# Nanobody variants against a Sel1 repeat family protein

The target is a Sel1 repeat family protein from a Hyphomicrobiales bacterium.

Target sequence, possibly a single domain: MHNLAVGASARDDGKADYALASKWYQEAASYGLADSQFNLGILSEHGLGVPTNLAEAYKWFALAAKNGDQEAAKRRELVKLEARSYRACRGRRGRQGLEG

Starting nanobody, numbered sequentially: QVQLQESGGGLVQAGGSLRLSCAASERTDSIHSMGWFRQGPGKEREFAAAIPLAIGLTYYADSVKGRFTISRDNDKNTVYLQMNSLKPDDTAVYYCAASRSTDIRGMRPRESYDYWGQGTQVTVSS

Co-folded model of the target and the binder:
Amino acid sequence: MHNLAVGASARDDGKADYALASKWYQEAASYGLADSQFNLGILSEHGLGVPTNLAEAYKWFALAAKNGDQEAAKRRELVKLEARSYRACRGRRGRQGLEG
Amino acid sequence: QVQLQESGGGLVQAGGSLRLSCAASERTDSIHSMGWFRQGPGKEREFAAAIPLAIGLTYYADSVKGRFTISRDNDKNTVYLQMNSLKPDDTAVYYCAASRSTDIRGMRPRESYDYWGQGTQVTVSS
């Protein structure tokens, strides 16, 4: 599984490398592999090869933390704070005709 | 081929500090992580620190955690190793390494690295 990501190496497109890798990390993560769950958390947090999704990142870090990964537990909390800041920035009140 | 050039090694007294630099000869889109390994007298080359280039998440061997800091510059062609509170046991040849792997966590084994510098000697006297 891990080695299949090698064939996606593009000269100018590290996004393709991460996108292919995310598919194999998802397979490994479904079997409870904490390192793959952690990697998916990072990819989702930073939009590396997949869309940025802080809720998804939180879920992957939480799963890795449940499997004993203390670094994932710390990242889980950091992403939680990051998600609150993101919602506050995008959830401004009282605006008309401008909503993203 | 990526070529890695270390600098900043030398002789320092225990308790002192040094800063190592590693410059990649060219940027390539296939390098995803850079790190530092070290090889002390009569020992195997061992992991010291690593940083994925896409993000500022850092990893350290337990033996250097809290004393060493890895960082990268904004263009991601250069990484640094700030070494504080040096001990005689830190005496080693320090090697810069670069990896094509996308595995954010799996940067501790030397087998994960594809390119290596020639090494720079750090000597810590008591």
């Amino acid at each position: 599984m891990h080695n299949l990501a090698v064939g996606a190496s593009a000269r100018d497109d590290g996004k393709a490398d991460y996108a292919l890798a995310s598919k194999w990390y998802q397979e490994a993560a479904s079997y409870g592999l904490a390192d793959s769950q952690f990697n998916l958390g990072i990819l989702s947090e930073h939009g590396l090869g997949v869309p940025t999704n802080l809720a998804e990142a939180y879920k992957w870090f939480a799963l890795a933390a449940k499997n004993g990964d203390q670094e994932a537990a710390k990242r889980r909390e950091l992403v939680k704070l990051e998600a609150r800041s993101y919602r506050a920035c995008r959830g401004r009140r009282g605006r008309q005709g401008l909503e993203g | 081929q990526v070529q890695l050039q270390e600098s900043g090694g030398g002789l320092v007294q225990a308790g002192g500090s040094l800063r190592l630099s590693c410059a990649a000869s060219e940027r390539t889109d296939s390098i995803h992580s850079m790190g530092w390994f070290r090889q002390g007298p009569g020992k195997e080359r061992e992991f010291a620190a690593a940083i994925p280039l896409a993000i500022g998440l850092t990893y350290y061997a337990d033996s250097v955690k809290g004393r060493f800091t890895i960082s990268r510059d904004n263009d991601k062609n250069t990484v640094y190793l700030q070494m504080n509170s040096l001990k005689p046991d830190d005496t080693a040849v320090y090697y810069c390494a670069a990896s094509r792997s996308t595995d954010i966590r799996g940067m501790r084994p030397r087998e994960s690295y594809d390119y290596w510098g020639q090494g720079t000697q750090v000597t810590v006297s008591s």

All structures and binding outcomes described here come from computation, and none from experiment.

## The CDR3 core and its flanking loops

Engagement of the target by the Asp29Tyr/Thr102Ile variant is predicted to wane sharply. In the starting binder, Asp29 hydrogen-bonds to the backbone of target Arg11 and Asp12, while Thr102 hydrogen-bonds to target Tyr25 and rests against Asp17, Tyr18 and Ala21. Both replacements are larger and may crowd these sites, but the variant has no reliable pose to confirm this.

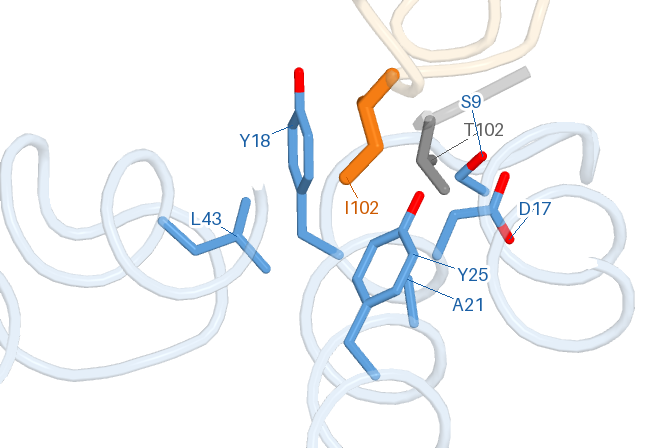
Thr102Ile near target Tyr18, Ala21 and Tyr25, with the old side chain gray, the new one orange and target residues blue. Throughout, dashed lines are the polar contacts of just the one model drawn; the description keeps to bonds found in a majority of the models.

Carrying Ser30Thr/Leu57Trp/Asp103Tyr, the binder is computed to be impaired in binding relative to the running best, still the starting design. Binder Ser30 has no stable contact, Leu57 lies against target Ile42 and Arg75, and Asp103 hydrogen-bonds to target Asn39. The new aromatic rings may fit poorly, although their placement is uncertain.

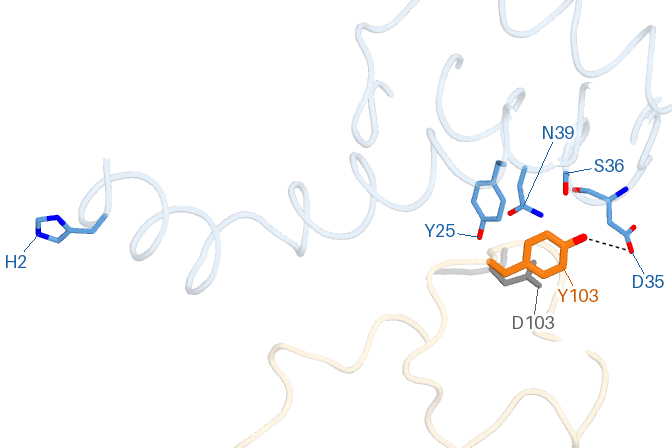
Asp103Tyr with target Tyr25, Asp35 and Asn39.

Predicted binding, given Ser30Lys/Ala54Gly/Asp103Glu, drops steeply, and no dependable complex emerges. Glycine removes the methyl group with which binder Ala54 touches target Leu48. Glutamate keeps the charge of binder Asp103 but reaches farther, possibly overshooting target Asn39.

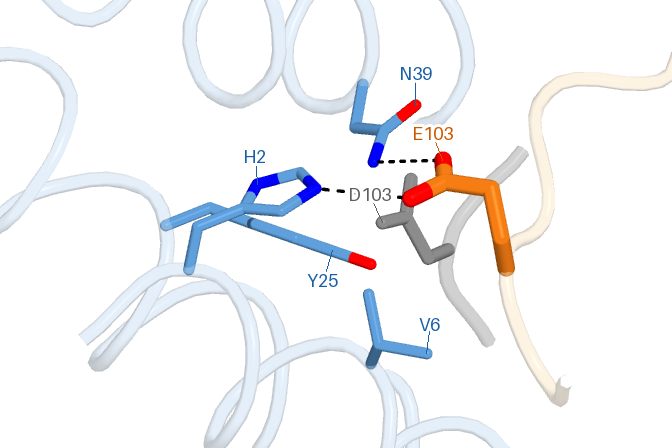
Asp103Glu with target Tyr25 and Asn39.

## The acidic patch and the Asn39 site

In silico, His32Trp/Tyr59His/Arg105Met should greatly lower affinity for the target. Binder Arg105 forms salt bridges with target Asp35, Asp69 and Glu71, which neutral methionine cannot reproduce. The hydrogen bonds from binder His32 to target Asp17 and from binder Tyr59 to target Glu71 are also at risk. The new contacts are unresolved, so the loss cannot be apportioned.

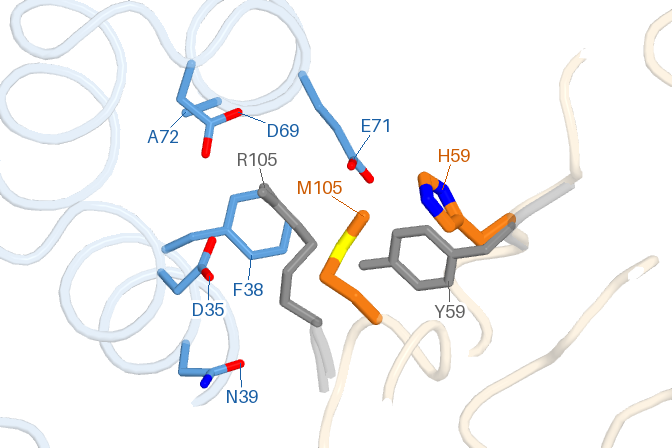
Arg105Met and Tyr59His, overlaid on the earlier pose, with target Asp35, Phe38, Asp69 and Glu71.

The Leu57Ala/Tyr59Ala/Thr102Asp variant is predicted to leave the binder far less able to bind, with no settled orientation. The alanines trim side chains that meet target Ile42, Arg75 and Glu71. Aspartate at binder position 102 would bring a negative charge near target Asp17 and the nonpolar Ala21, a plausible further cost.

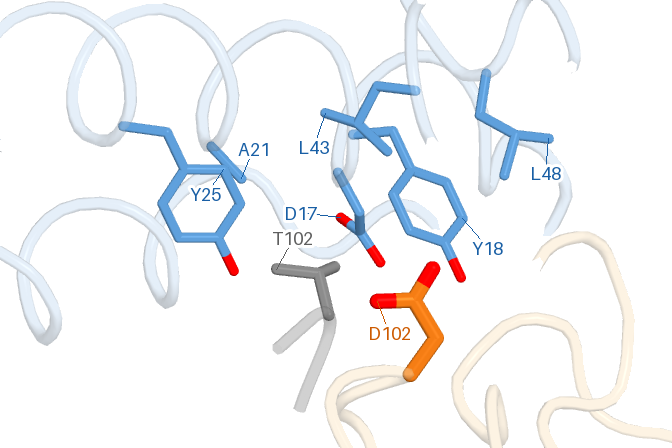
Thr102Asp, overlaid on the earlier pose, with target Asp17, Tyr18, Ala21 and Tyr25.

The Asp103Asn/Arg105Phe variant is modelled to bind much less tightly than the running best. Asparagine could in principle still hydrogen-bond to target Asn39, and phenylalanine could lie against target Phe38, but no trustworthy pose shows either. Losing the positive charge beside the target's acidic patch may matter more than any aromatic contact gained.

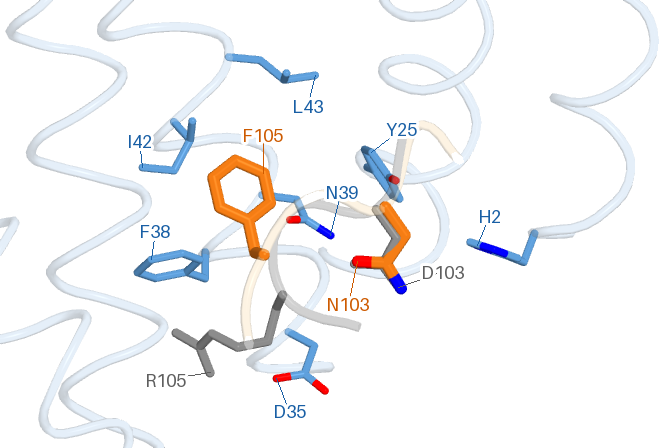
Arg105Phe and Asp103Asn, overlaid on the earlier pose, with target Asp35, Phe38 and Asn39.

Computed engagement by the Ile55Val/Asp103Lys/Ile104Met variant falls markedly, and its docking is indeterminate. Valine shortens the binder side chain that meets target His46 and Leu48, and lysine reverses the charge facing target Asn39. Flexible methionine may fill the space by target Tyr18 and Ile42 less snugly than the binder's branched Ile104.

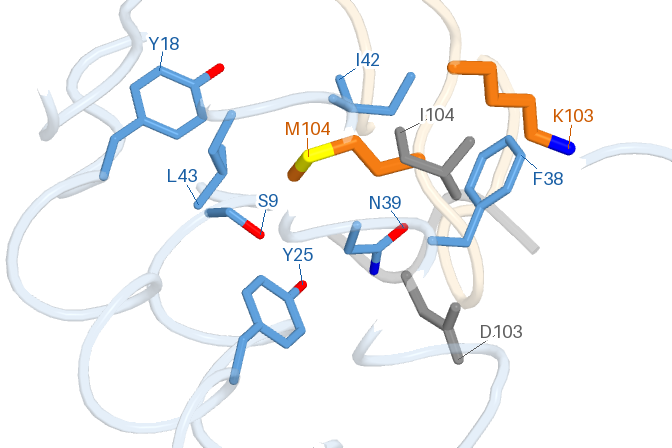
Ile104Met and Asp103Lys with target Tyr18, Asn39 and Ile42.

## The surface around Tyr18, Tyr25 and Leu48

With Asp29Ile/Ile55Phe/Thr102Tyr, the binder is expected to be severely impaired in binding. Isoleucine cannot form side-chain hydrogen bonds to the target backbone at Arg11 and Asp12. Rings replace smaller side chains beside target His46 and Leu48, and beside target Tyr18 and Ala21. Crowding is possible, but the model cannot place this variant with confidence.

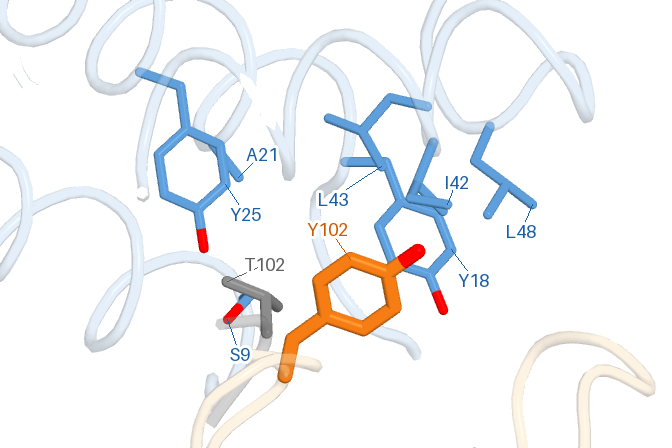
Thr102Tyr with target Tyr18, Ala21 and Tyr25.

Binding, given Leu57Asn/Asp103Tyr, is predicted to drop, again without a well-defined pose. Polar asparagine is an unlikely match for target Ile42, which binder Leu57 covers. Asp103Tyr has now accompanied a decline with two different substitutions at binder position 57, suggesting, without isolating, a poor fit near target Asn39.

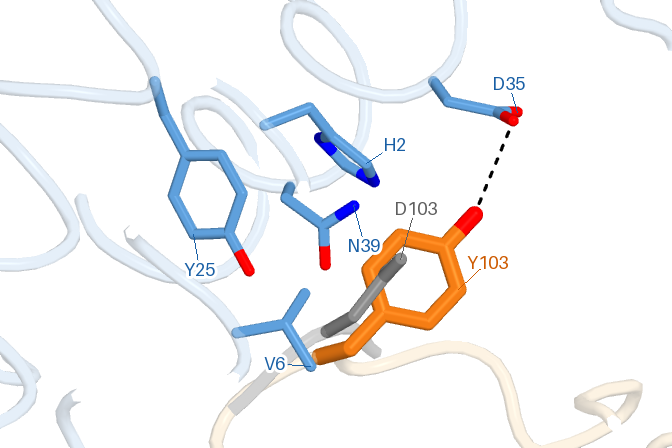
Asp103Tyr with target His2, Tyr25 and Asn39.

In silico, Pro52Leu/Thr102Val should raise affinity, and both mutations pass into the running best. Binder Val102 gives up threonine's side-chain hydrogen bond to target Tyr25 but keeps the backbone one, and nestles against target Ser9, Tyr18, Ala21 and Tyr25. Valine is about the size of threonine, so the site may welcome a nonpolar group provided it stays compact.

Binder Leu52 grazes target Tyr18 and Leu48, whereas proline had no lasting contact. The pose also shifts, and binder Asp29 loses its packing against target Arg11. Neither mutation can be credited alone.

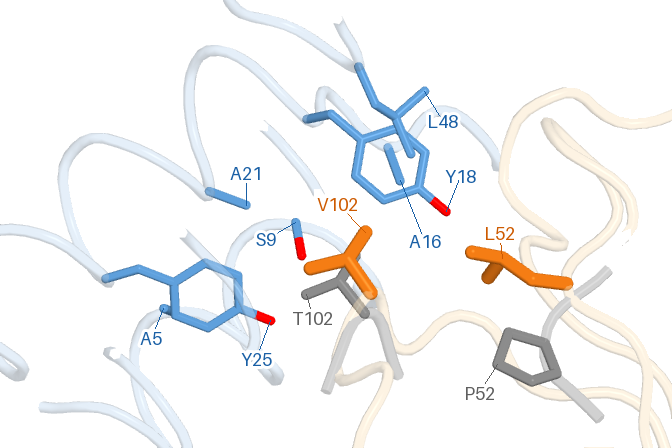
Thr102Val and Pro52Leu with target Ser9, Tyr18, Ala21, Tyr25 and Leu48.

The Ala54Ile/Arg108Asp/Pro109Asn variant is computed to leave the binder better able to bind, and it becomes the running best. Binder Ala54 reached only target Leu48, whereas Ile54 also meets Gly14, Lys15 and Tyr18, suggesting that it fills unused space. Binder positions 108 and 109 make no sustained contact before or after, though they could influence the shape of CDR3.

The pose moves again. Binder Tyr59 loses its hydrogen bond to target Glu71. Binder Arg105 loses its salt bridges to target Asp35 and Glu71, but retains the one to Asp69 and now packs against Asp69 and Glu71.

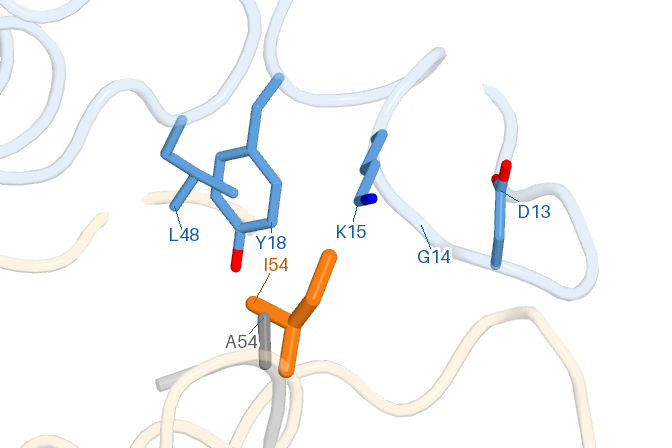
Ala54Ile with target Gly14, Lys15, Tyr18 and Leu48.

## The charged contacts and the CDR1 and CDR2 edges

The Tyr59Lys/Asp103Ile/Arg105Ala variant is predicted to bind far less tightly than the running best, and no credible arrangement is found. Binder Tyr59 by now only brushes target Phe38 and Ile42. The likelier costs are in CDR3, where isoleucine cannot supply the side-chain hydrogen bond to target Asn39 and alanine cannot pair with target Asp69.

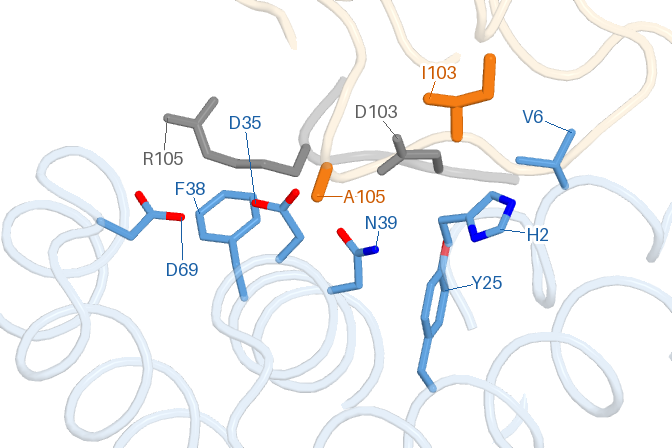
Arg105Ala and Asp103Ile with target Asp35, Phe38, Asn39 and Asp69.

Modelled engagement by the His32Trp/Ile55Arg/Leu57Asn variant weakens greatly, leaving its position on the target unclear. Tryptophan may be too large where binder His32 meets target Asp17 and Tyr18. The other mutations put charged or polar groups where binder Ile55 and Leu57 cover target Ile42, His46 and Leu48, probably sacrificing hydrophobic contact.

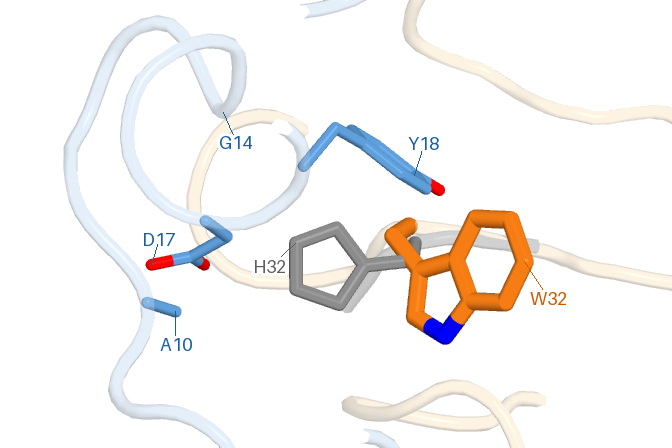
His32Trp, overlaid on the earlier pose, with target Asp17 and Tyr18.

Carrying Asp29Gln/Ser101Ile/Arg105Ser, the binder is predicted to be heavily impaired in binding and lacks a convincing pose. Glutamine removes a negative charge close to target Asp12, and isoleucine enlarges binder Ser101, which only skims target Val6. Any benefit may be outweighed by serine's inability to cover target Phe38 or form a salt bridge with Asp69.

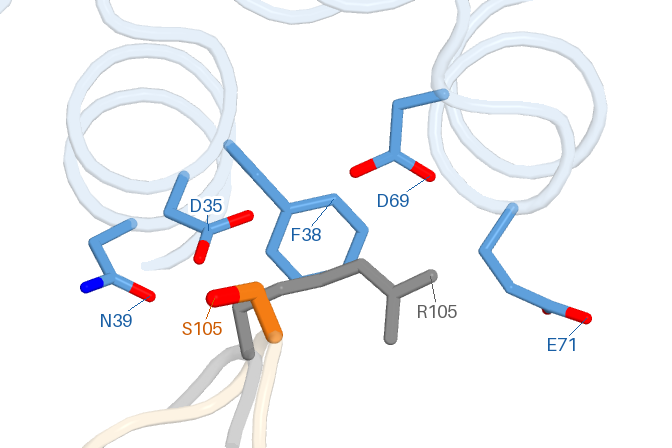
Arg105Ser, overlaid on the earlier pose, with target Asp35, Phe38 and Asp69.

Expected binding, given Ile55Lys/Tyr59His/Ser101Thr, drops substantially. Binder Tyr59 and Ser101 make only glancing contacts, so suspicion falls on the charge introduced where binder Ile55 meets target His46 and Leu48. With the variant's geometry unresolved, this remains an inference.

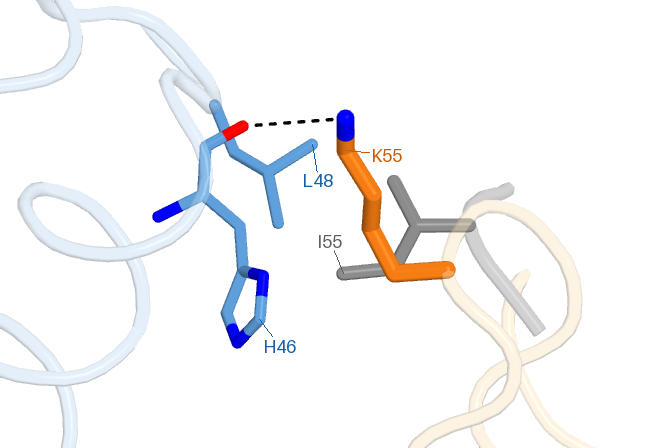
Ile55Lys with target His46 and Leu48.

In silico, Arg27Lys/Ser30Arg/Tyr59Val should raise affinity, and all three mutations are retained. Unlike serine, binder Arg30 reaches the target, hydrogen-bonding to the backbone of Asp12 and lying along Asp12, Asp13 and Gly14. Its positive charge plausibly suits this acidic loop, although lysine here was part of an earlier variant predicted to be much weaker.

Binder His32 also gains a hydrogen bond to target Tyr18. Binder position 27 still has no persistent contact, and Val59 gives up tyrosine's faint ones. Arg30 offers the most visible explanation, but it is not tested alone.

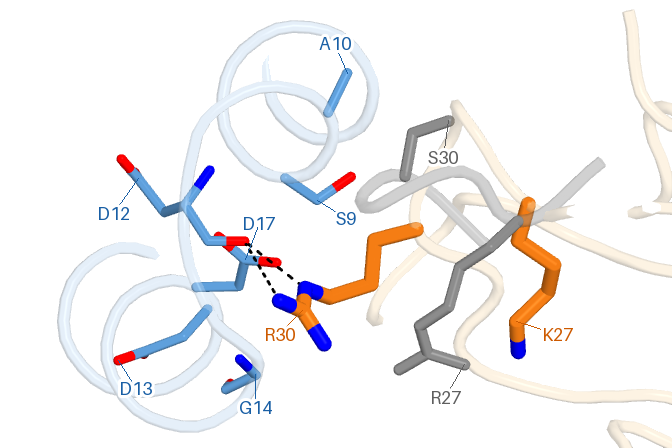
Ser30Arg and Arg27Lys with target Asp12, Asp13 and Gly14.

## The complete interface

The best design overall carries Arg27Lys/Ser30Arg/Pro52Leu/Ala54Ile/Tyr59Val/Thr102Val/Arg108Asp/Pro109Asn. It is predicted to bind far better than the starting nanobody, with a confidently modelled interface.

Its sequence is: QVQLQESGGGLVQAGGSLRLSCAASEKTDRIHSMGWFRQGPGKEREFAAAILLIIGLTVYADSVKGRFTISRDNDKNTVYLQMNSLKPDDTAVYYCAASRSVDIRGMDNRESYDYWGQGTQVTVSS

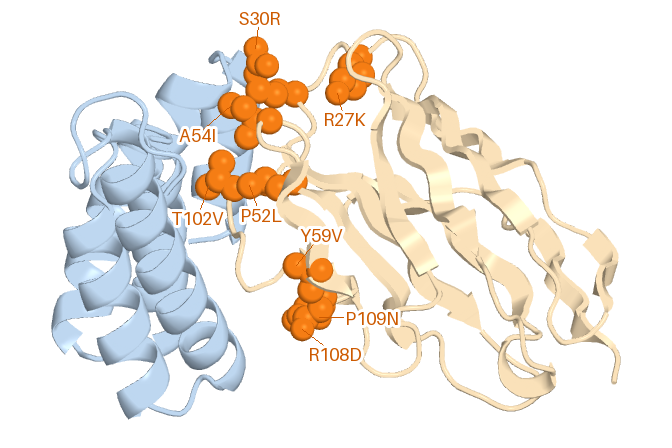
The whole final complex, with the target pale blue, the binder pale orange and side chains that differ from the start as orange spheres.

Because every variant combines mutations, preferences at single positions are inferred. In CDR3, the predictions favor a compact nonpolar residue at binder position 102, with valine against target Tyr18 and Ala21 and its backbone bonded to Tyr25. They favor keeping binder Asp103 for its hydrogen bond to target Asn39, Ile104 against target Ile42, and Arg105 across target Phe38 with a salt bridge to Asp69. The backbones of binder Ile104 and Arg105 also bond to target Asn39, and that of binder Arg100 to target Ser9.

In CDR2, the predictions favor branched aliphatic side chains: Ile54 against target Gly14, Tyr18 and Leu48, Ile55 against target His46, and Leu57 against target Ile42. In CDR1, they favor Arg30 along the target's acidic loop and His32 hydrogen-bonded to target Asp17 and Tyr18. Binder Tyr59 appears dispensable in the shifted pose, and framework Lys65 remains near target Lys74, an untested like-charge pairing.

The predictions disfavor larger or charged residues at binder position 102, tryptophan at 32, and charged or polar groups at 55 and 57. Every variant that replaces binder Asp103 or Arg105 is predicted to bind more weakly, even when the replacement is as similar as glutamate or asparagine for aspartate.